# Nanobody substitutions against a DUF1798 family protein

The target is a DUF1798 family protein from Amphibacillus.

Target sequence: MKGKMPMLYKLTDQLQVASLKLRDRFLHHEAPEDPRDSDFFQMVKAETEPYFNLVAKWEELALDAVKSRKVIVHPQQIEATRENFELILLHSYYIDEKPKKFMELVQAIDYVCQQIKY

Starting nanobody, numbered sequentially along the chain: QLQLVESGGGLVQAGGSLRLSCTASGFANTMGWFRQGPGKEREFVASIFSIPDITYYADSVKGRFTISRDNAKNTLYLQMNSLKSEDTAVYYCATSKFLFSDGIDPNDVRYWGKGTRVTVSS

This is the structural model for those sequences.
Amino acid sequence: MKGKMPMLYKLTDQLQVASLKLRDRFLHHEAPEDPRDSDFFQMVKAETEPYFNLVAKWEELALDAVKSRKVIVHPQQIEATRENFELILLHSYYIDEKPKKFMELVQAIDYVCQQIKY
Amino acid sequence: QLQLVESGGGLVQAGGSLRLSCTASGFANTMGWFRQGPGKEREFVASIFSIPDITYYADSVKGRFTISRDNAKNTLYLQMNSLKSEDTAVYYCATSKFLFSDGIDPNDVRYWGKGTRVTVSS
């Protein structure tokens, strides 16, 4: 894994910034009146696609870094972080989770991101 | 990598019923079924979301097929009733990194299963 650590750190920072934006969206918005609405779905798809791509690329680089022993984090923590991020991404639009649980997911994501950076 | 394994395909008489299963190696928010009949392109059958908690069906199967999931077992099901010869196909379990709006676009599928064959005899 040559030259990938600066990119991993950059993507980790972006993931942390995104998590805070998603938290703010969750706290600021209400659930859609009709979650089956096609216009709402298309908006969610368009707005979330870059974040799904971000976390997928982050996971790839993070797992490579763990395999190369450049980061001391268990691979399962990396995979769980990708899953938790995907959950808050969707919950921040559909507002269909309890606030305490949402915040626990944000904290779990941030914890792993800190382990990668420091 | 998410692994998808389908089962439950087979031969069934028209008007009969069959239940397909798909076991995933981990959680996926959006899961669905596609099928490919002889000489046809792969087409959407049904999808289920955990977030939001909703389902979608292709018009050709509405009222006859029911999609469901058991999140504790990471297992997706397709209950197929009132089967017709045109339901003959290889059925594929699928997940998406994007939401399946109406479930039409196979290009949004992140992982495919190997498929299970369903043959409906007249």

Nothing here is measured: every structure and every effect on binding is a model's prediction.

## CDR2 and its neighbours

The first mutant is P52M. In the starting nanobody, our initial working design, Pro52 of the CDR2 loop rests against the target's Pro35 and Tyr94. Relative to that design, P52M makes the predicted interaction weaker. The model cannot place the mutant reliably, so its contacts are unknown. Proline's compact, rigid ring may shape the loop in a way that flexible methionine cannot.

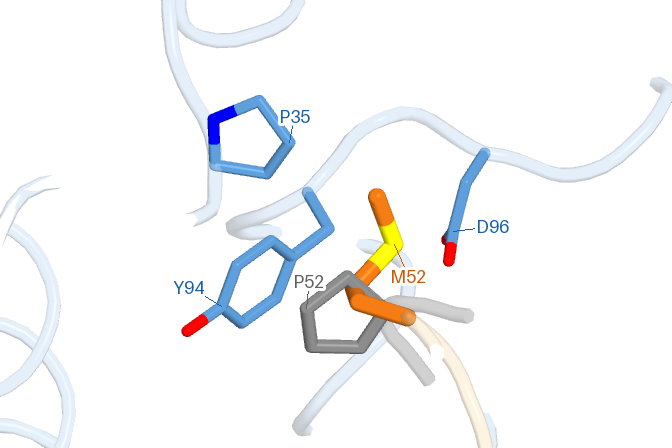
P52M beside target Pro35, Tyr94 and Asp96, with the old side chain gray, the new one orange and target residues blue. Throughout, dashed lines are the polar contacts of just the one model drawn; only those that persist from model to model count as bonds in the text.

P52W/K97H replaces the same proline along with CDR3's Lys97, which only grazes target Phe52. Of the two, working design and mutant, the better predicted binder is the working design. No dependable pose emerges. Tryptophan may be too bulky here, but its effect cannot be separated from the histidine's.

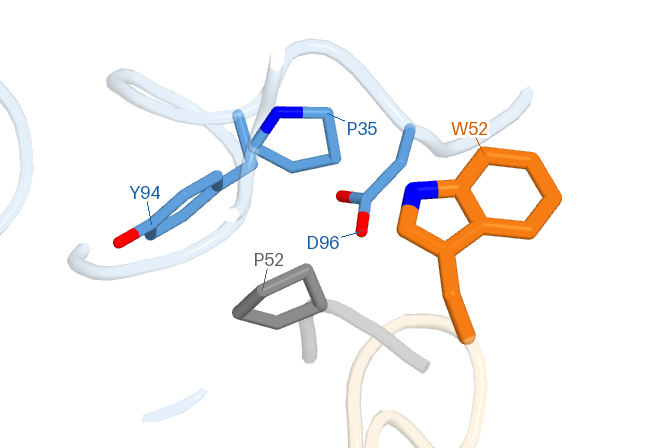
P52W laid onto the earlier pose, with target Pro35, Tyr94 and Asp96.

P52F/T55Y changes the proline together with binder Thr55, which makes a backbone hydrogen bond to target Arg36. The model says the pair weakens the interface, and it leaves the pose uncertain. Tyr55 may contribute, though a need for something compact at position 52 would fit all three mutants.

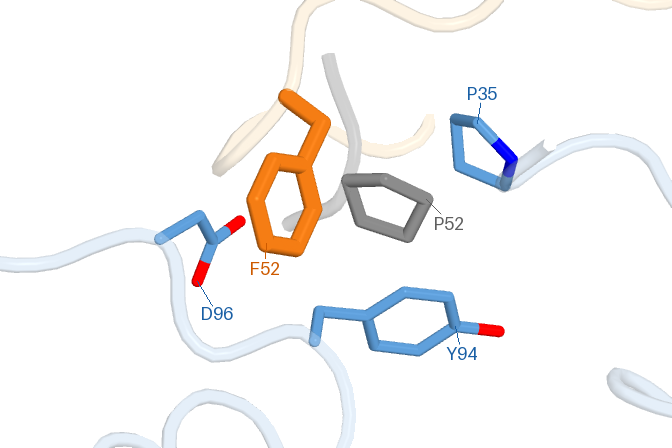
P52F laid onto the earlier pose, with target Pro35, Tyr94 and Asp96.

## CDR3 and the target's helices

In I54S/F98Y, binder Ile54 starts against target Arg36, and binder Phe98 against target Lys45, Glu49 and Phe52. The mutant's predicted affinity comes out behind the working design's. Without a trustworthy pose, contacts offer no explanation. Both substitutions add a hydroxyl, and serine also gives up nonpolar surface.

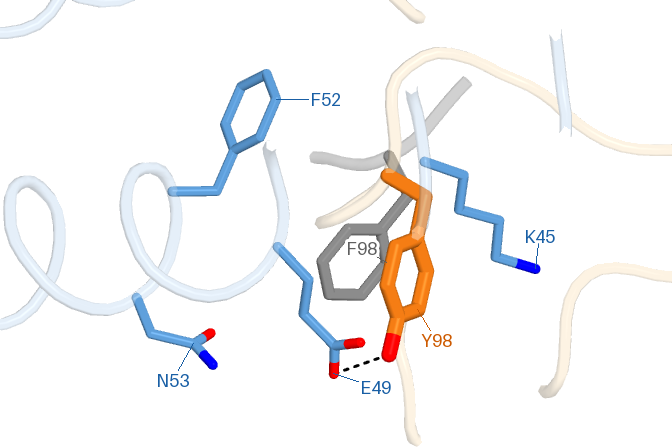
F98Y near target Lys45, Glu49, Phe52 and Asn53.

L99D alters a CDR3 leucine nestled among target Phe41, Val44, Leu90 and Tyr94. Benchmarked against the working design, it ranks lower for predicted binding. Its placement is unresolved, but burying a carboxylate among such hydrophobic side chains would probably be costly.

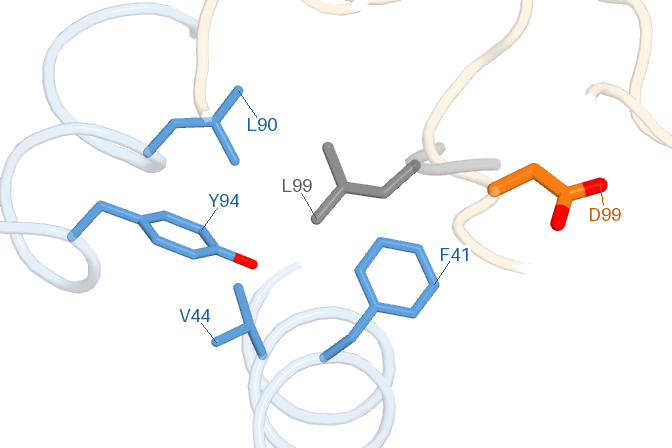
L99D among target Phe41, Val44, Leu90 and Tyr94.

L99P/D108E replaces that leucine and binder Asp108, which forms a salt bridge with target Lys45. The mutant is expected to be about as able to bind, so the working design stays. Pro99 meets target Phe52 and Glu86, Glu108 finds no lasting partner, and binder Asn29 loses target Leu90. Proline's nonpolar ring may offset these losses by packing at a different spot.

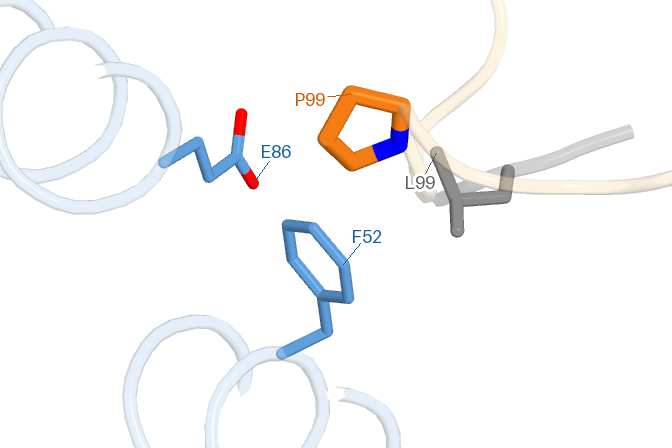
L99P with target Phe52 and Glu86, the old binder laid onto the new pose.

I51Y/L99Q changes Leu99 again, along with CDR2's Ile51, which lies against target Leu90, His91 and Tyr94. The pair makes the modelled interaction weaker than the working design's, and no reliable pose results. Both positions face a largely hydrophobic patch, so added polarity at either could be responsible.

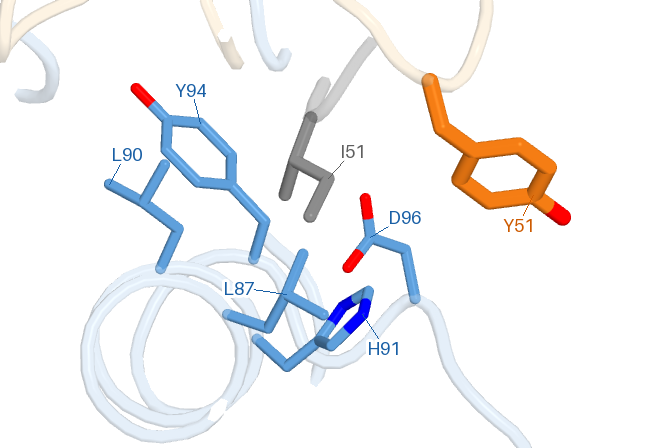
I51Y laid onto the earlier pose, with target Leu87, Leu90, His91, Tyr94 and Asp96.

K97F swaps the binder lysine that brushes target Phe52 for an aromatic ring. Between mutant and working design, neither is clearly the better predicted binder, and Lys97 stays. Phe97 does settle against Phe52, a reminder that a closer contact need not bring a gain.

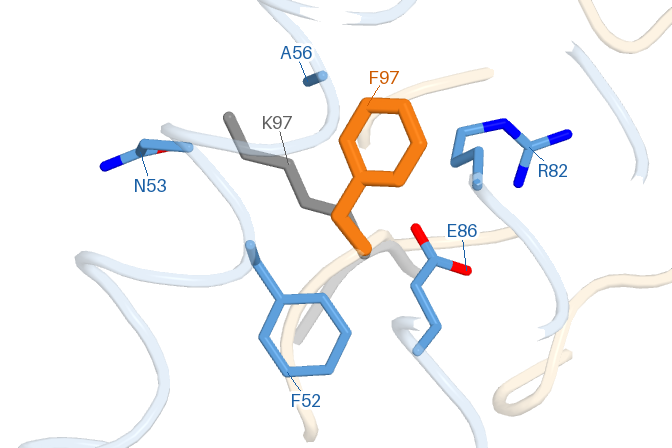
K97F with target Phe52, Asn53, Ala56, Arg82 and Glu86.

S101W enlarges a CDR3 serine that touches target Phe41. The model says it greatly strengthens the interface, and this mutant becomes the working design.

Yet Trp101 has no stable contact with the target. Instead, the nanobody shifts: its Phe27 gains target Leu90, its Pro52 gains target Phe41, and its Asp53 makes a backbone hydrogen bond to target Arg36. Binder Ile51, Ile54 and Phe98 lose their packing against target His91, Arg36 and Glu49, respectively. The benefit seems indirect, perhaps because the large ring favors a different seating of the loops.

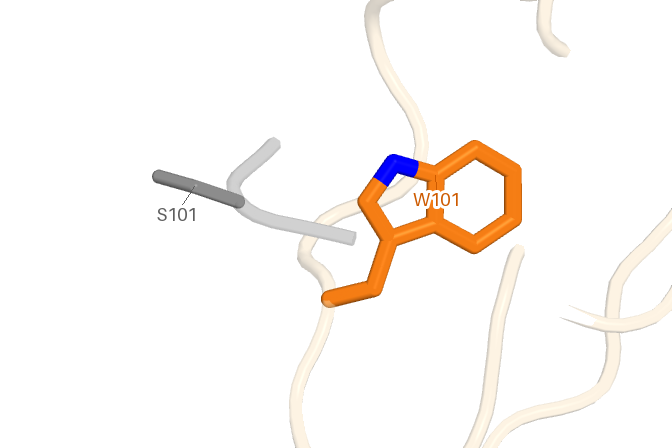
S101W, the old binder laid onto the new pose, with no target residue near enough to draw.

## Around target Arg36, Phe41 and Leu90

I54V trims one carbon from binder Ile54, which now leans on target Phe41. Set against the working design, its computed affinity comes out behind. Val54 merely skims target Arg36, suggesting that isoleucine's extra length is needed to reach the aromatic ring.

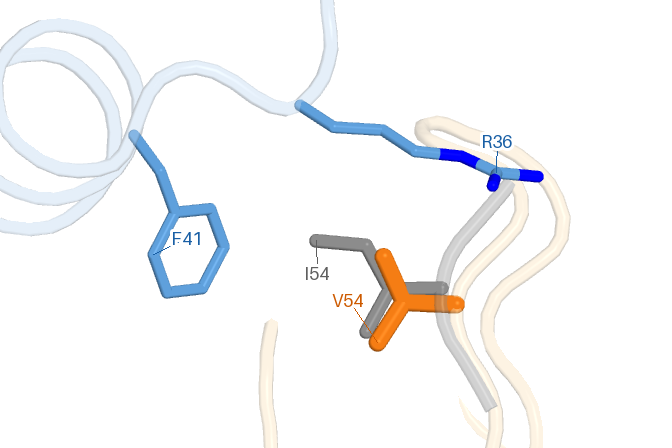
I54V with target Arg36 and Phe41.

G26T/L99F changes CDR1's Gly26, in slight contact with target Glu83, and binder Leu99, now against target Phe52, Glu86 and Leu90. The mutant ranks far below the working design for predicted binding.

Thr26 makes no persistent contact, and Phe99 keeps Phe52 and Glu86 but loses Leu90. The pose moves, undoing the contacts that binder Phe27, Pro52 and Asp53 gained with S101W, while binder Ile51 and Ile54 return to target His91 and Arg36. The larger ring may fit poorly in leucine's place, although losing glycine's backbone freedom could also matter.

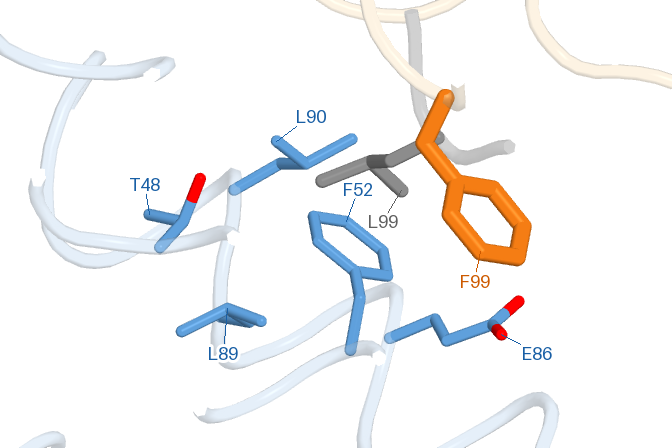
L99F with target Thr48, Phe52, Glu86, Leu89 and Leu90.

F27R puts a charged side chain where CDR1's Phe27 covers target Leu87 and Leu90. This is expected to leave the nanobody less able to bind. Arg27 touches Leu87 and target Glu83, with a backbone hydrogen bond to the latter, but gives up Leu90. Binder Ile54 also loses target Phe41. The new polar contact apparently does not repay the lost hydrophobic packing.

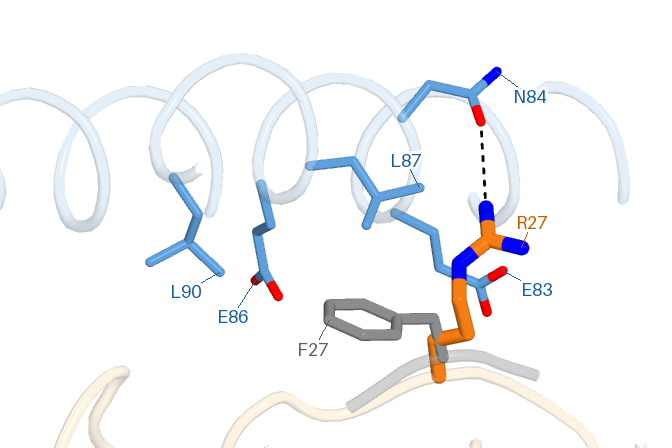
F27R with target Glu83, Asn84, Glu86, Leu87 and Leu90.

S50A/D53P lies within CDR2. Ser50 has no regular target partner, whereas Asp53 holds target Arg36 through a salt bridge and a backbone hydrogen bond. Relative to the working design, the pair makes the predicted interaction stronger, and both substitutions are carried forward.

Ala50 likewise stays off the target. Pro53 keeps a backbone hydrogen bond to Arg36 and trades the salt bridge for packing. Proline restricts the backbone and may hold the loop ready for binding, but neither substitution is tested alone, so the credit cannot be divided.

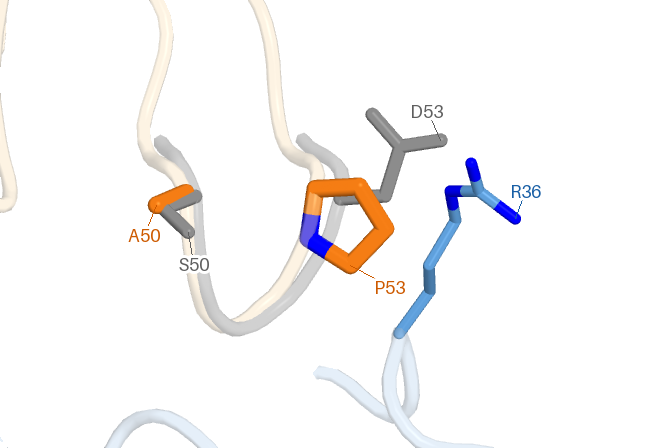
S50A/D53P with target Arg36.

I51F enlarges binder Ile51, now in contact with target Leu90, Tyr94 and Asp96. Of the two designs, the model prefers the working design as a binder. Phe51 keeps those partners and adds target His91, so the contacts do not explain the decline. An aromatic ring may fit this space less well, which would also agree with I51Y/L99Q.

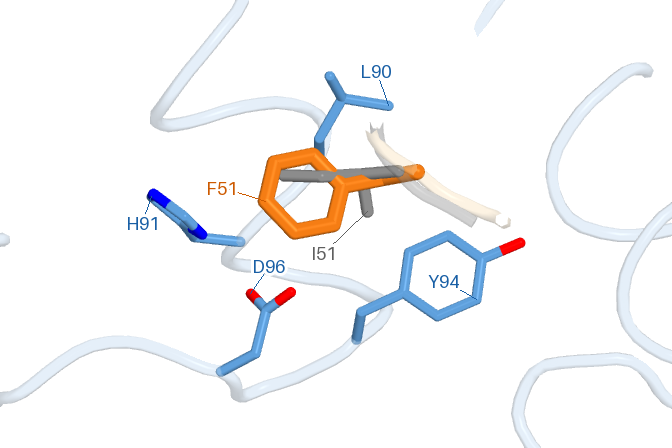
I51F with target Leu90, His91, Tyr94 and Asp96.

## Along CDR3 and across to CDR2

K97V/L99Y replaces binder Lys97, lightly touching target Phe52 and Arg82, and binder Leu99, still against target Phe52, Glu86 and Leu90. The model says the pair greatly weakens the interface.

Val97 has no consistent contact. Tyr99 reaches target Phe41, Val44, Phe52, Leu90 and Tyr94, hydrogen bonding to the last. The nanobody moves, bringing its Ile54 onto target Arg36 and its Phe98 onto target Phe52. However, its Phe27 leaves target Leu87 and Leu90, and its Gln1 loses a backbone hydrogen bond to target Glu79. As with G26T/L99F, accommodating an aromatic residue at 99 may cost contacts elsewhere, though the accompanying substitution could share the blame.

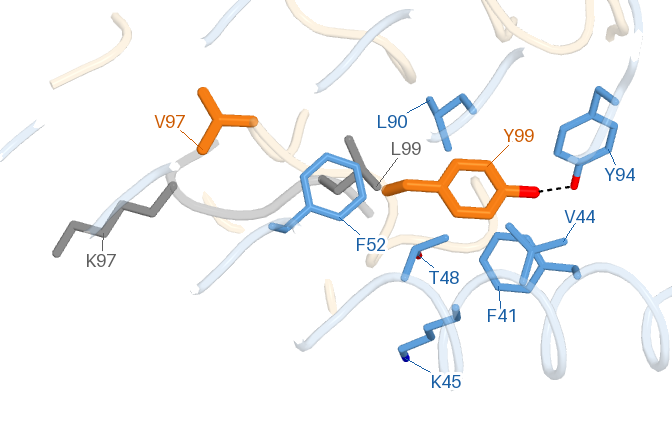
K97V/L99Y with target Phe41, Val44, Lys45, Thr48, Phe52, Leu90 and Tyr94.

F98Y now appears alone, with binder Phe98 only just reaching target Phe52. Its predicted affinity comes out about even with the working design's, and Phe98 is retained. Tyr98 makes the same glancing contact, so the hydroxyl probably matters little. This points toward I54S as the trouble in I54S/F98Y, although the pose has changed since then.

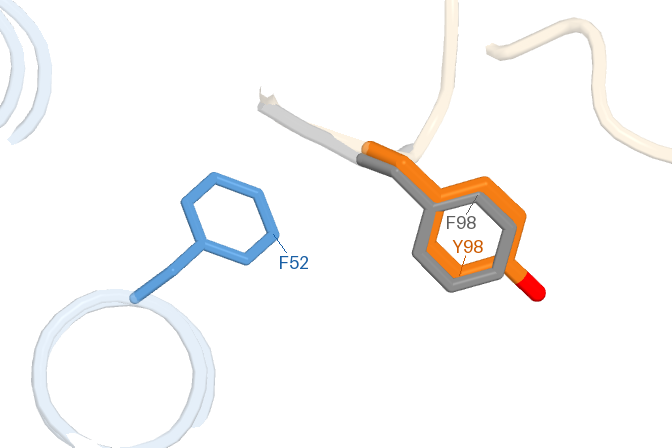
F98Y beside target Phe52.

W101S/G103P restores serine at 101 and replaces a nearby CDR3 glycine. Neither Trp101 nor Gly103 steadily touches the target. Benchmarked against the working design, the mutant ranks higher for predicted binding and takes its place.

The new residues also lack lasting contacts, so the interface gives no direct explanation. Proline may stiffen CDR3 in a useful shape, but its effect is not isolated. Tryptophan, so helpful earlier, appears dispensable in this new background.

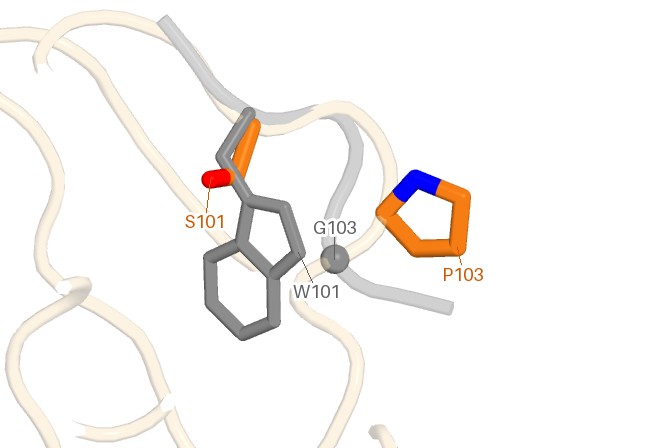
W101S/G103P, with no target residue near enough to draw.

P52E introduces an acid where binder Pro52 sits against target Phe41 and Tyr94. The mutant is expected to be far less able to bind than the working design. It adopts a different pose, with Glu52 lying against target Arg36 and forming a salt bridge to it. That charge pair seems a poor exchange for proline's rigidity and its fit against the aromatic rings.

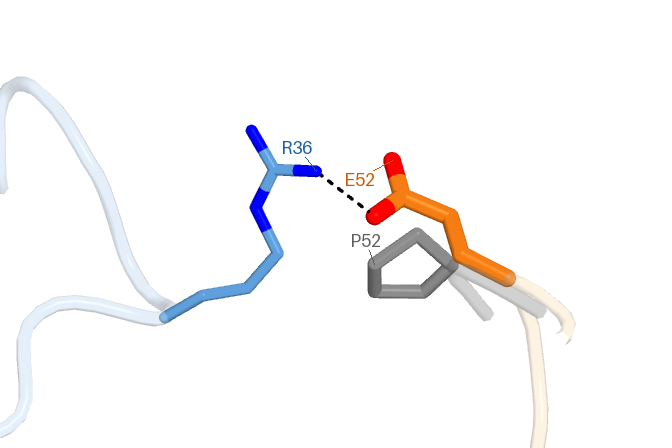
P52E with target Arg36, the old binder laid onto the new pose.

## The whole interface

The best design overall is the working design reached with W101S/G103P. It differs from the start by S50A/D53P/G103P, has a confidently modelled interface, and is predicted to bind far better.

Final sequence: QLQLVESGGGLVQAGGSLRLSCTASGFANTMGWFRQGPGKEREFVASIFAIPPITYYADSVKGRFTISRDNAKNTLYLQMNSLKSEDTAVYYCATSKFLFSDPIDPNDVRYWGKGTRVTVSS

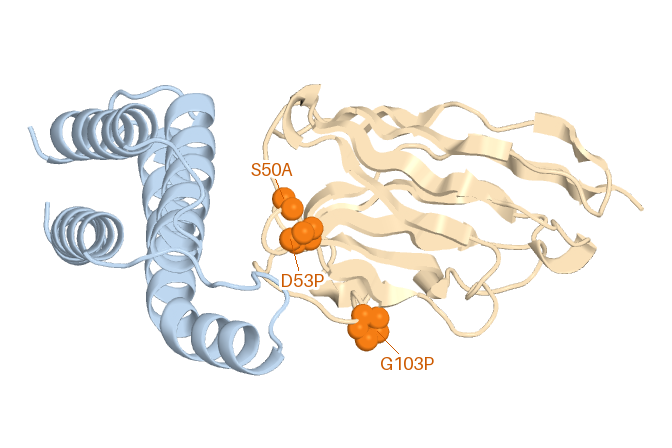
The final complex, with the target pale blue, the binder pale orange and side chains that differ from the start as orange spheres.

The predictions favor hydrophobic coverage of the target's helices around Phe41, Leu90 and Tyr94. On the binder, that means phenylalanine at 27 over target Leu87 and Leu90, isoleucine at 51 against target Leu90 and Tyr94, compact proline at 52, and isoleucine at 54 reaching target Phe41. Leucine suits 99, where proline is also tolerated in one paired mutant. Binder Asn29, Phe49 and Phe100 add packing but are never varied.

Polar contacts complete the modelled interface. Binder Gln1, Phe27 and Pro53 make backbone hydrogen bonds to target Glu79, Glu83 and Arg36, respectively, and binder Arg110 pairs with target Glu59 despite lying near the like charge of target Arg82. The predictions also favor the binder combinations Ala50 with Pro53 and Ser101 with Pro103, possibly for loop shape, while positions 97 and 98 allow some change.

They disfavor charges at binder positions 27, 52 and 99, larger residues at 52, shortening 54, and aromatic rings at 51 and probably 99. Above all, they favor preserving packing across all three loops over adding contacts at any single residue.